# Mutating a nanobody against a ketosteroid isomerase-related protein

The target, a ketosteroid isomerase-related protein from the Terrabacteria group: MTKNQEFFQKVNEAFASGDVDFLMENLAEDIQWEMVGNQKIQGKESVMEMLEPMRGVTLKDYVTNNIITHGNVAVIEGKMTVPDDGKDKTYAFCDIYKLHKFKNGKIKELTAFLIEVDEA

The starting binder, a 126-residue nanobody: QVQLVESGGGLVQAGGSLRLSCAASGLISGIGADAWFRRAPGKEREFVAAINIALGIPYYADSVKGRFTISRDHAKNTVSLQMNSLRPEDTAVYYCAAMRPDDFEKIRRPDGYDYWGQGTRVTVSA

The two are predicted to dock like this:
Amino acid sequence: MTKNQEFFQKVNEAFASGDVDFLMENLAEDIQWEMVGNQKIQGKESVMEMLEPMRGVTLKDYVTNNIITHGNVAVIEGKMTVPDDGKDKTYAFCDIYKLHKFKNGKIKELTAFLIEVDEA
Amino acid sequence: QVQLVESGGGLVQAGGSLRLSCAASGLISGIGADAWFRRAPGKEREFVAAINIALGIPYYADSVKGRFTISRDHAKNTVSLQMNSLRPEDTAVYYCAAMRPDDFEKIRRPDGYDYWGQGTRVTVSA
């Protein structure tokens, strides 16, 4: 397993468990986080404000299908369940990461796709 | 503390549109979701729409799906409600609300929300 594969496994685990400190330590100061179809968030301070509500929150039924790395780019895709007034809804996610450099890089760009899907 | 101020209410004819805005100020870093509720004369407060801030997931009451759109501007700490195809039964005082992140299972319920605005009146004439 490459160094970047190991890193993005830790990033994935941090999202699943609400490890905001790990996520924040690994963002570039000029990060751009696009939530496709929703909004773009620019800068580490703004991302911190967005992520703080996740602190310590474990995502339900968080399933990772693929972690794909190539150079300074990575993709994490899978599914998760989000509560909705006693009813759970399943979402498919596909998040594209760009590091500011190949080795020991910080996340400079994140493009997140989140689509509600039917449970099978 | 967080303070919420609504704007954009008014009088509109049926079939028309309005855009409500809610500006948040104060200690906003502890807010996990924003919502709109409404109270029609003689009725209890009912859920209209909400948005989970970190995930960007919107929630809508069945009565407004396809007509109303909730959105959030993170840079301005503003949540908006675009209301299209308005009907006389949409007449109400609309309230902006915000919740702390540990109450997400109550995202559609008024008792899940810690902070409330003063309300803005929307009147839809036939």

Numbering runs sequentially along each chain and follows no antibody scheme.

The site combines a helical stretch of the target, including M50, P53 and M54, with strands bearing M80, V82, Y91 and L114. Beside this largely hydrophobic surface lies a charged edge formed by D84, D85 and K89. The starting binder lays CDR2 across the hydrophobic part and reaches target P53 and the charged edge with CDR3, while its framework residue H74 rests against target I41, S46 and M50.

All structures and binding outcomes here are computed, and none has been checked by experiment. Each mutant is built on and compared with the template, meaning the best design so far.

## 1. I57R

Carrying I57R, the binder is predicted to hold the target more weakly than the template does. This CDR2 isoleucine lies against target V82, Y91 and L114, whereas the arginine mutant cannot be placed reliably. A charge is probably unwelcome on so nonpolar a patch, and the isoleucine stays.

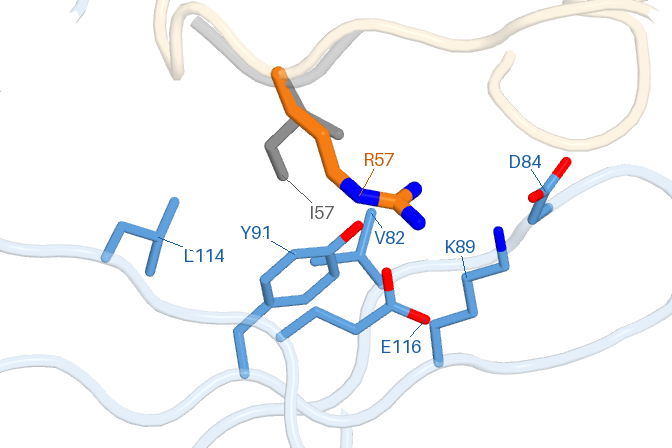
I57R laid onto the earlier design's pose, with the old side chain gray, the new one orange, and target residues including V82, Y91 and L114 blue. Throughout, dashed lines are the polar contacts of just the one model drawn; some don't hold up in repeat predictions, and the text doesn't count them.

## 2. L55W

With L55W, modelled binding drops. The CDR2 leucine contacts target M80, but tryptophan leaves the binding mode uncertain. Both are hydrophobic, so the likelier problem is fitting a large, rigid indole into the leucine's space.

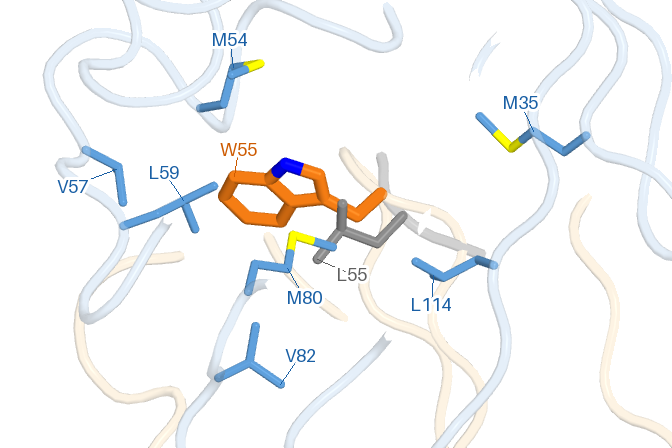
L55W with target residues including M35, M54, M80 and V82.

## 3. Y59A

For Y59A, we'd expect binding on par with the template's. The CDR2 tyrosine leans on target D84, which alanine hardly reaches. That contact apparently contributes little, and with nothing gained the template keeps its tyrosine.

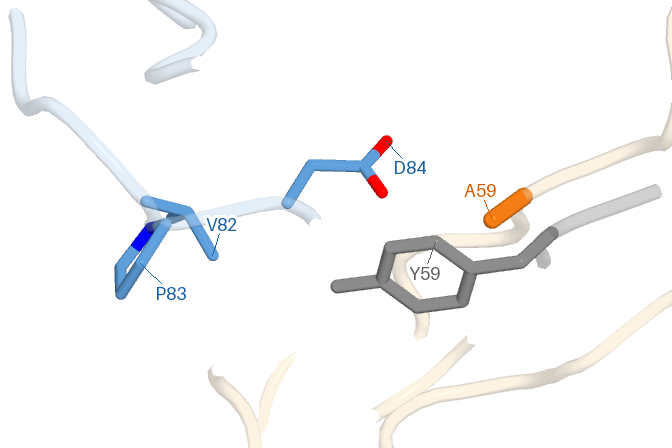
Y59A beside target V82, P83 and D84.

## 4. I51L

The I51L mutant shows no real change in computed affinity. At this CDR2 position, isoleucine only grazes target N38 and leucine packs against it. Bringing a hydrocarbon closer to a polar residue seems to earn little, and the mutation is not kept.

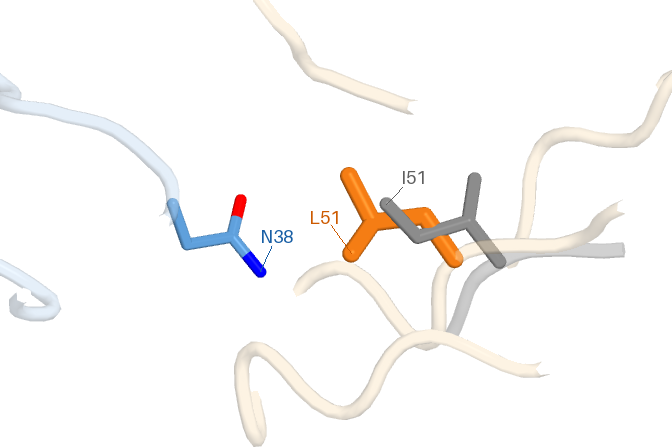
I51L beside target N38.

## 5. I31Y

Carrying I31Y, the binder roughly matches the template in predicted strength. Old and new side chains alike just brush target P53, suggesting that this CDR1 position is peripheral. The template is unchanged.

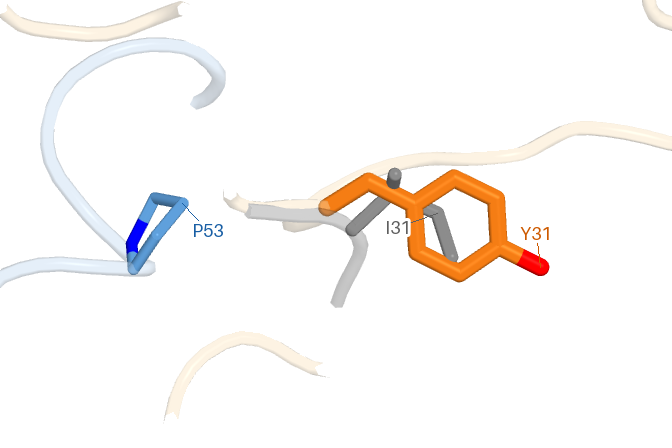
I31Y near target P53.

## 6. L55I

With L55I, predicted binding falls. Where the CDR2 leucine rests on target M80, its isomer yields no trustworthy complex. Isoleucine branches closer to the backbone, so this result and the tryptophan one together suggest that the position is sensitive to shape.

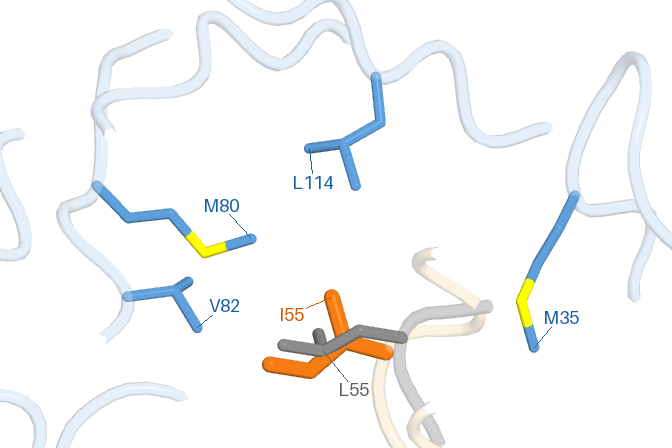
L55I with target M35, M80, V82 and L114.

## 7. R108Y

For R108Y, we'd expect weaker binding than the template's. The CDR3 arginine forms a salt bridge with target D84 and contacts D85, despite the like charge of target K89 nearby. The mutant has no well-defined placement, plausibly because neutral tyrosine cannot replace that ion pair.

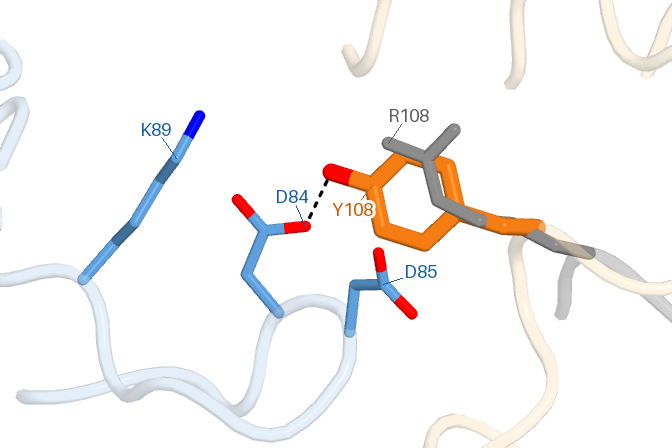
R108Y with target D84, D85 and K89.

## 8. I53P

The I53P mutant shows a loss in computed affinity. This CDR2 isoleucine only skims target M35 and M50, yet with proline the binder's position becomes uncertain. Such light contacts hardly explain the loss. Proline restricts the backbone and removes an amide hydrogen, so it may distort the loop that presents binder L55 and I57.

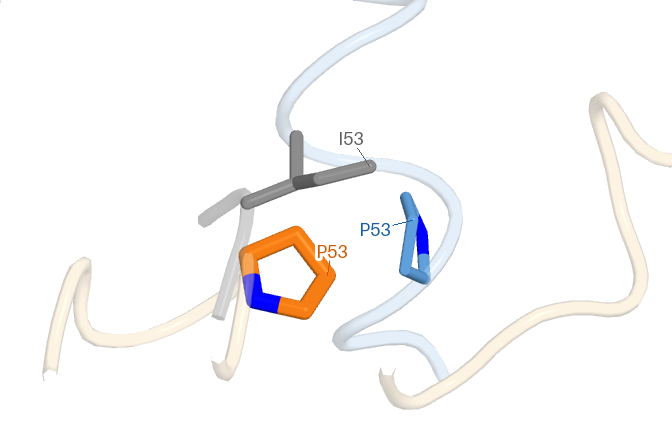
The binder's I53P mutation near the target's own P53.

## 9. D102T

Carrying D102T, the binder is predicted to engage the target far more strongly than the template does. The CDR3 aspartate has no steady contact, and threonine only grazes target P53. The larger change is nearby: binder F104 now packs against target M54, V82 and P83, while binder P101 eases off target P53.

Replacing the carboxylate may let CDR3 settle with its phenylalanine on the hydrophobic surface. This mutant becomes the template.

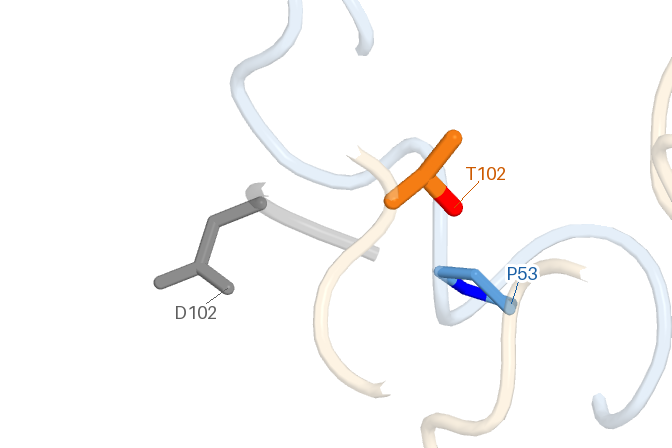
D102T beside target P53.

## 10. P58L

With P58L, modelled binding holds steady. The CDR2 proline makes no lasting contact, and leucine merely brushes target N38. Binder R72 loses a backbone hydrogen bond to target Q39 without evident net cost. The proline stays.

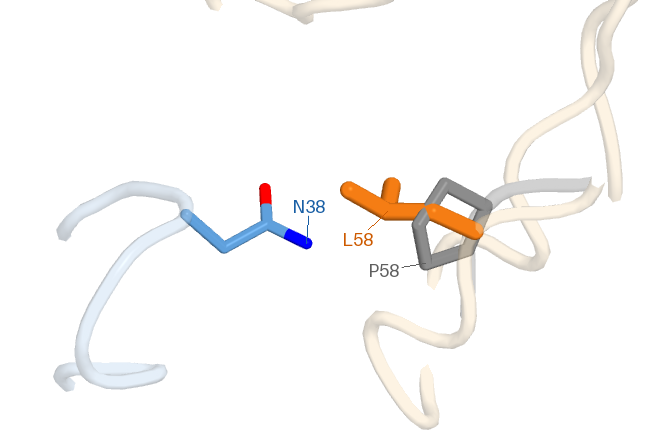
P58L near target N38.

## 11. F104Y

For F104Y, we'd expect binding to fall below the template's. The CDR3 phenylalanine sits against target M54, V82 and P83, but tyrosine only skims target P53 and P83. Its hydroxyl is probably costly to bury there.

Binder A54 also loses its packing on target M54, and binder H74 its backbone hydrogen bond to target Q39. New contacts, from binder P101 to target P53 and from binder E105 and R108 to target D85, evidently do not compensate.

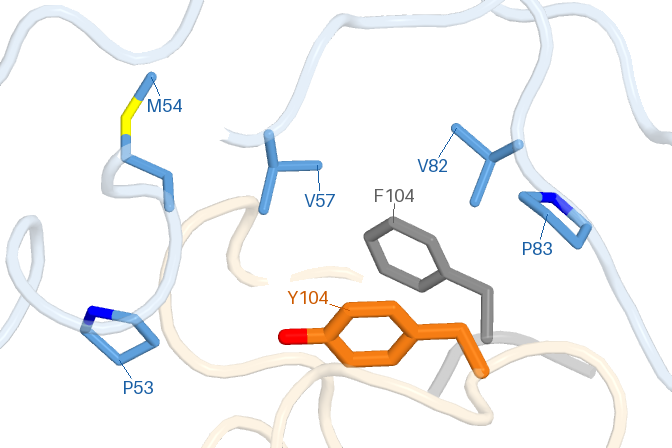
F104Y with target P53, M54, V57, V82 and P83.

## 12. R108K

The R108K mutant loses predicted affinity. Lysine preserves the salt bridge to target D84, but its packing shifts from D84 to D85. Binder E105 loses a hydrogen bond to the backbone of target G86, and binder K65 comes near the like-charged target K89.

With tyrosine also disfavored, the position seems to need both positive charge and arginine's broad guanidinium group. The arginine stays.

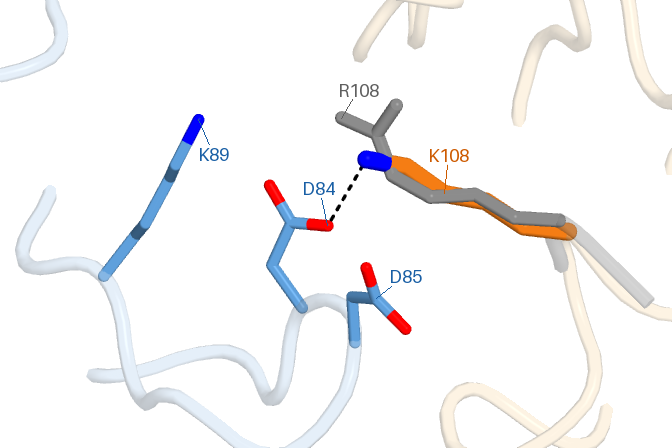
R108K with target D84, D85 and K89.

## 13. R100V

Carrying R100V, the binder forms a stronger predicted interaction than the template does. Neither residue at this CDR3 position touches the target steadily, so the effect looks indirect. Binder T102 gains a hydrogen bond to the backbone of target P53, binder F104 reaches target V57, and binder R108 packs against target D85. Binder E105 gives up its bond to target G86.

The smaller, branched valine may favor a better-fitting loop conformation. The template is now D102T+R100V.

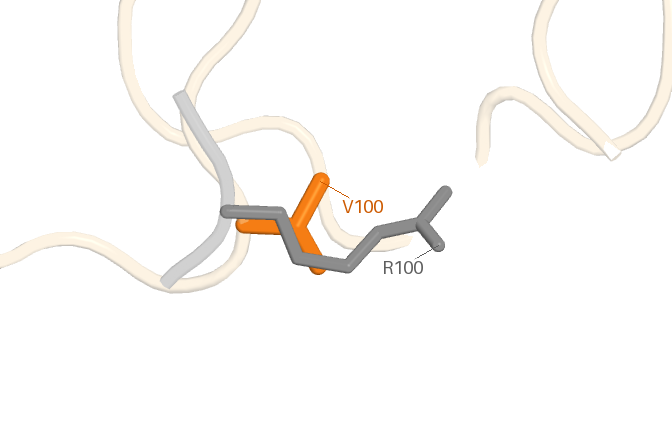
R100V, with no target residue close enough to be drawn.

## 14. P101K

With P101K, modelled binding rises. The CDR3 proline makes only glancing contact with target P53, whereas lysine hydrogen-bonds to the backbone of target R55. Binder G56 meanwhile loses its backbone hydrogen bond to target N38. The gain could come from the new bond, a freer backbone or both, and the mutation joins the template.

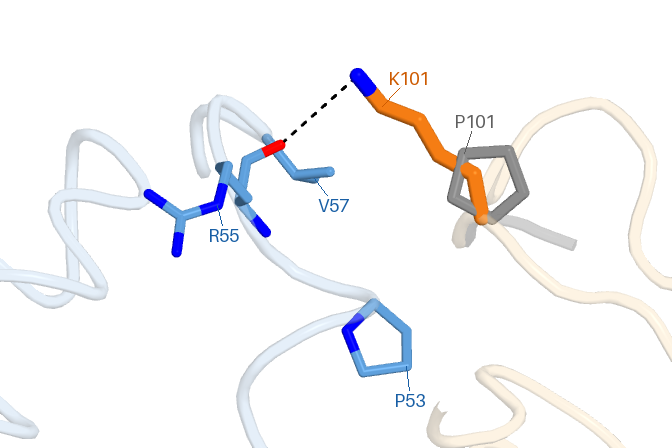
P101K with target P53, R55 and V57.

## 15. F104V

For F104V, we'd expect far weaker binding than the template's. The phenylalanine by now spans target M54, V57, L59, V82 and P83, of which valine retains just P83. Binder T102 also loses its packing on target M54, and binder H74 on target S46, although binder G56 regains its bond to target N38.

Valine is presumably too short to cover the patch. Taken with the tyrosine result, this argues for a large, wholly nonpolar side chain.

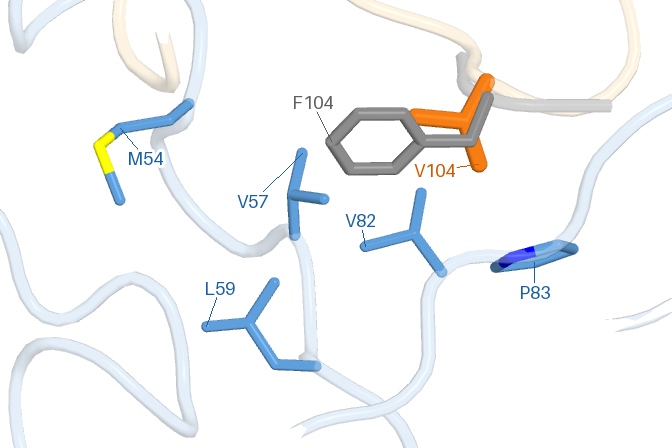
F104V with target M54, V57, L59, V82 and P83.

## The final design

The best design is R100V+P101K+D102T. Its interface is confidently modelled, and it is predicted to bind far better than the starting nanobody.

Its sequence: QVQLVESGGGLVQAGGSLRLSCAASGLISGIGADAWFRRAPGKEREFVAAINIALGIPYYADSVKGRFTISRDHAKNTVSLQMNSLRPEDTAVYYCAAMVKTDFEKIRRPDGYDYWGQGTRVTVSA

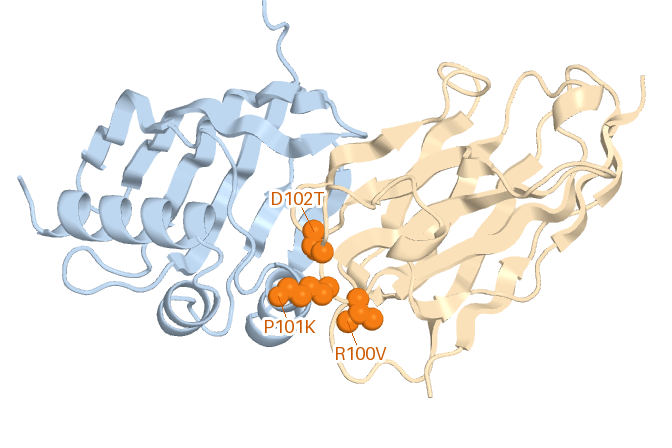
The whole final complex, with the target pale blue, the binder pale orange, and the R100V, P101K and D102T side chains as orange spheres.

## What this target wants

The predictions favor closely fitted nonpolar side chains on the hydrophobic surface. Binder F104 covers target M54, V57, L59, V82 and P83, binder L55 meets target M80, and binder I57 lies on target Y91 and L114. At the charged edge they favor arginine at binder position 108, paired with target D84.

They also favor V100, K101 and T102 in the binder's CDR3. The valine appears to act through loop shape, while the lysine and threonine hydrogen-bond to the target backbone. Binder framework residues R72 and H74 add backbone hydrogen bonds to target Q39, though no mutant tests their importance. The substitutions tried at binder positions 31, 51, 58 and 59 make little predicted difference.

On the binder, the predictions argue against arginine at 57, extra bulk or altered branching at 55, proline at 53 and aspartate at 102. They likewise disfavor a hydroxyl or a short side chain at 104, and lysine or tyrosine at 108. Even conservative swaps at 55, 104 and 108 cost predicted affinity.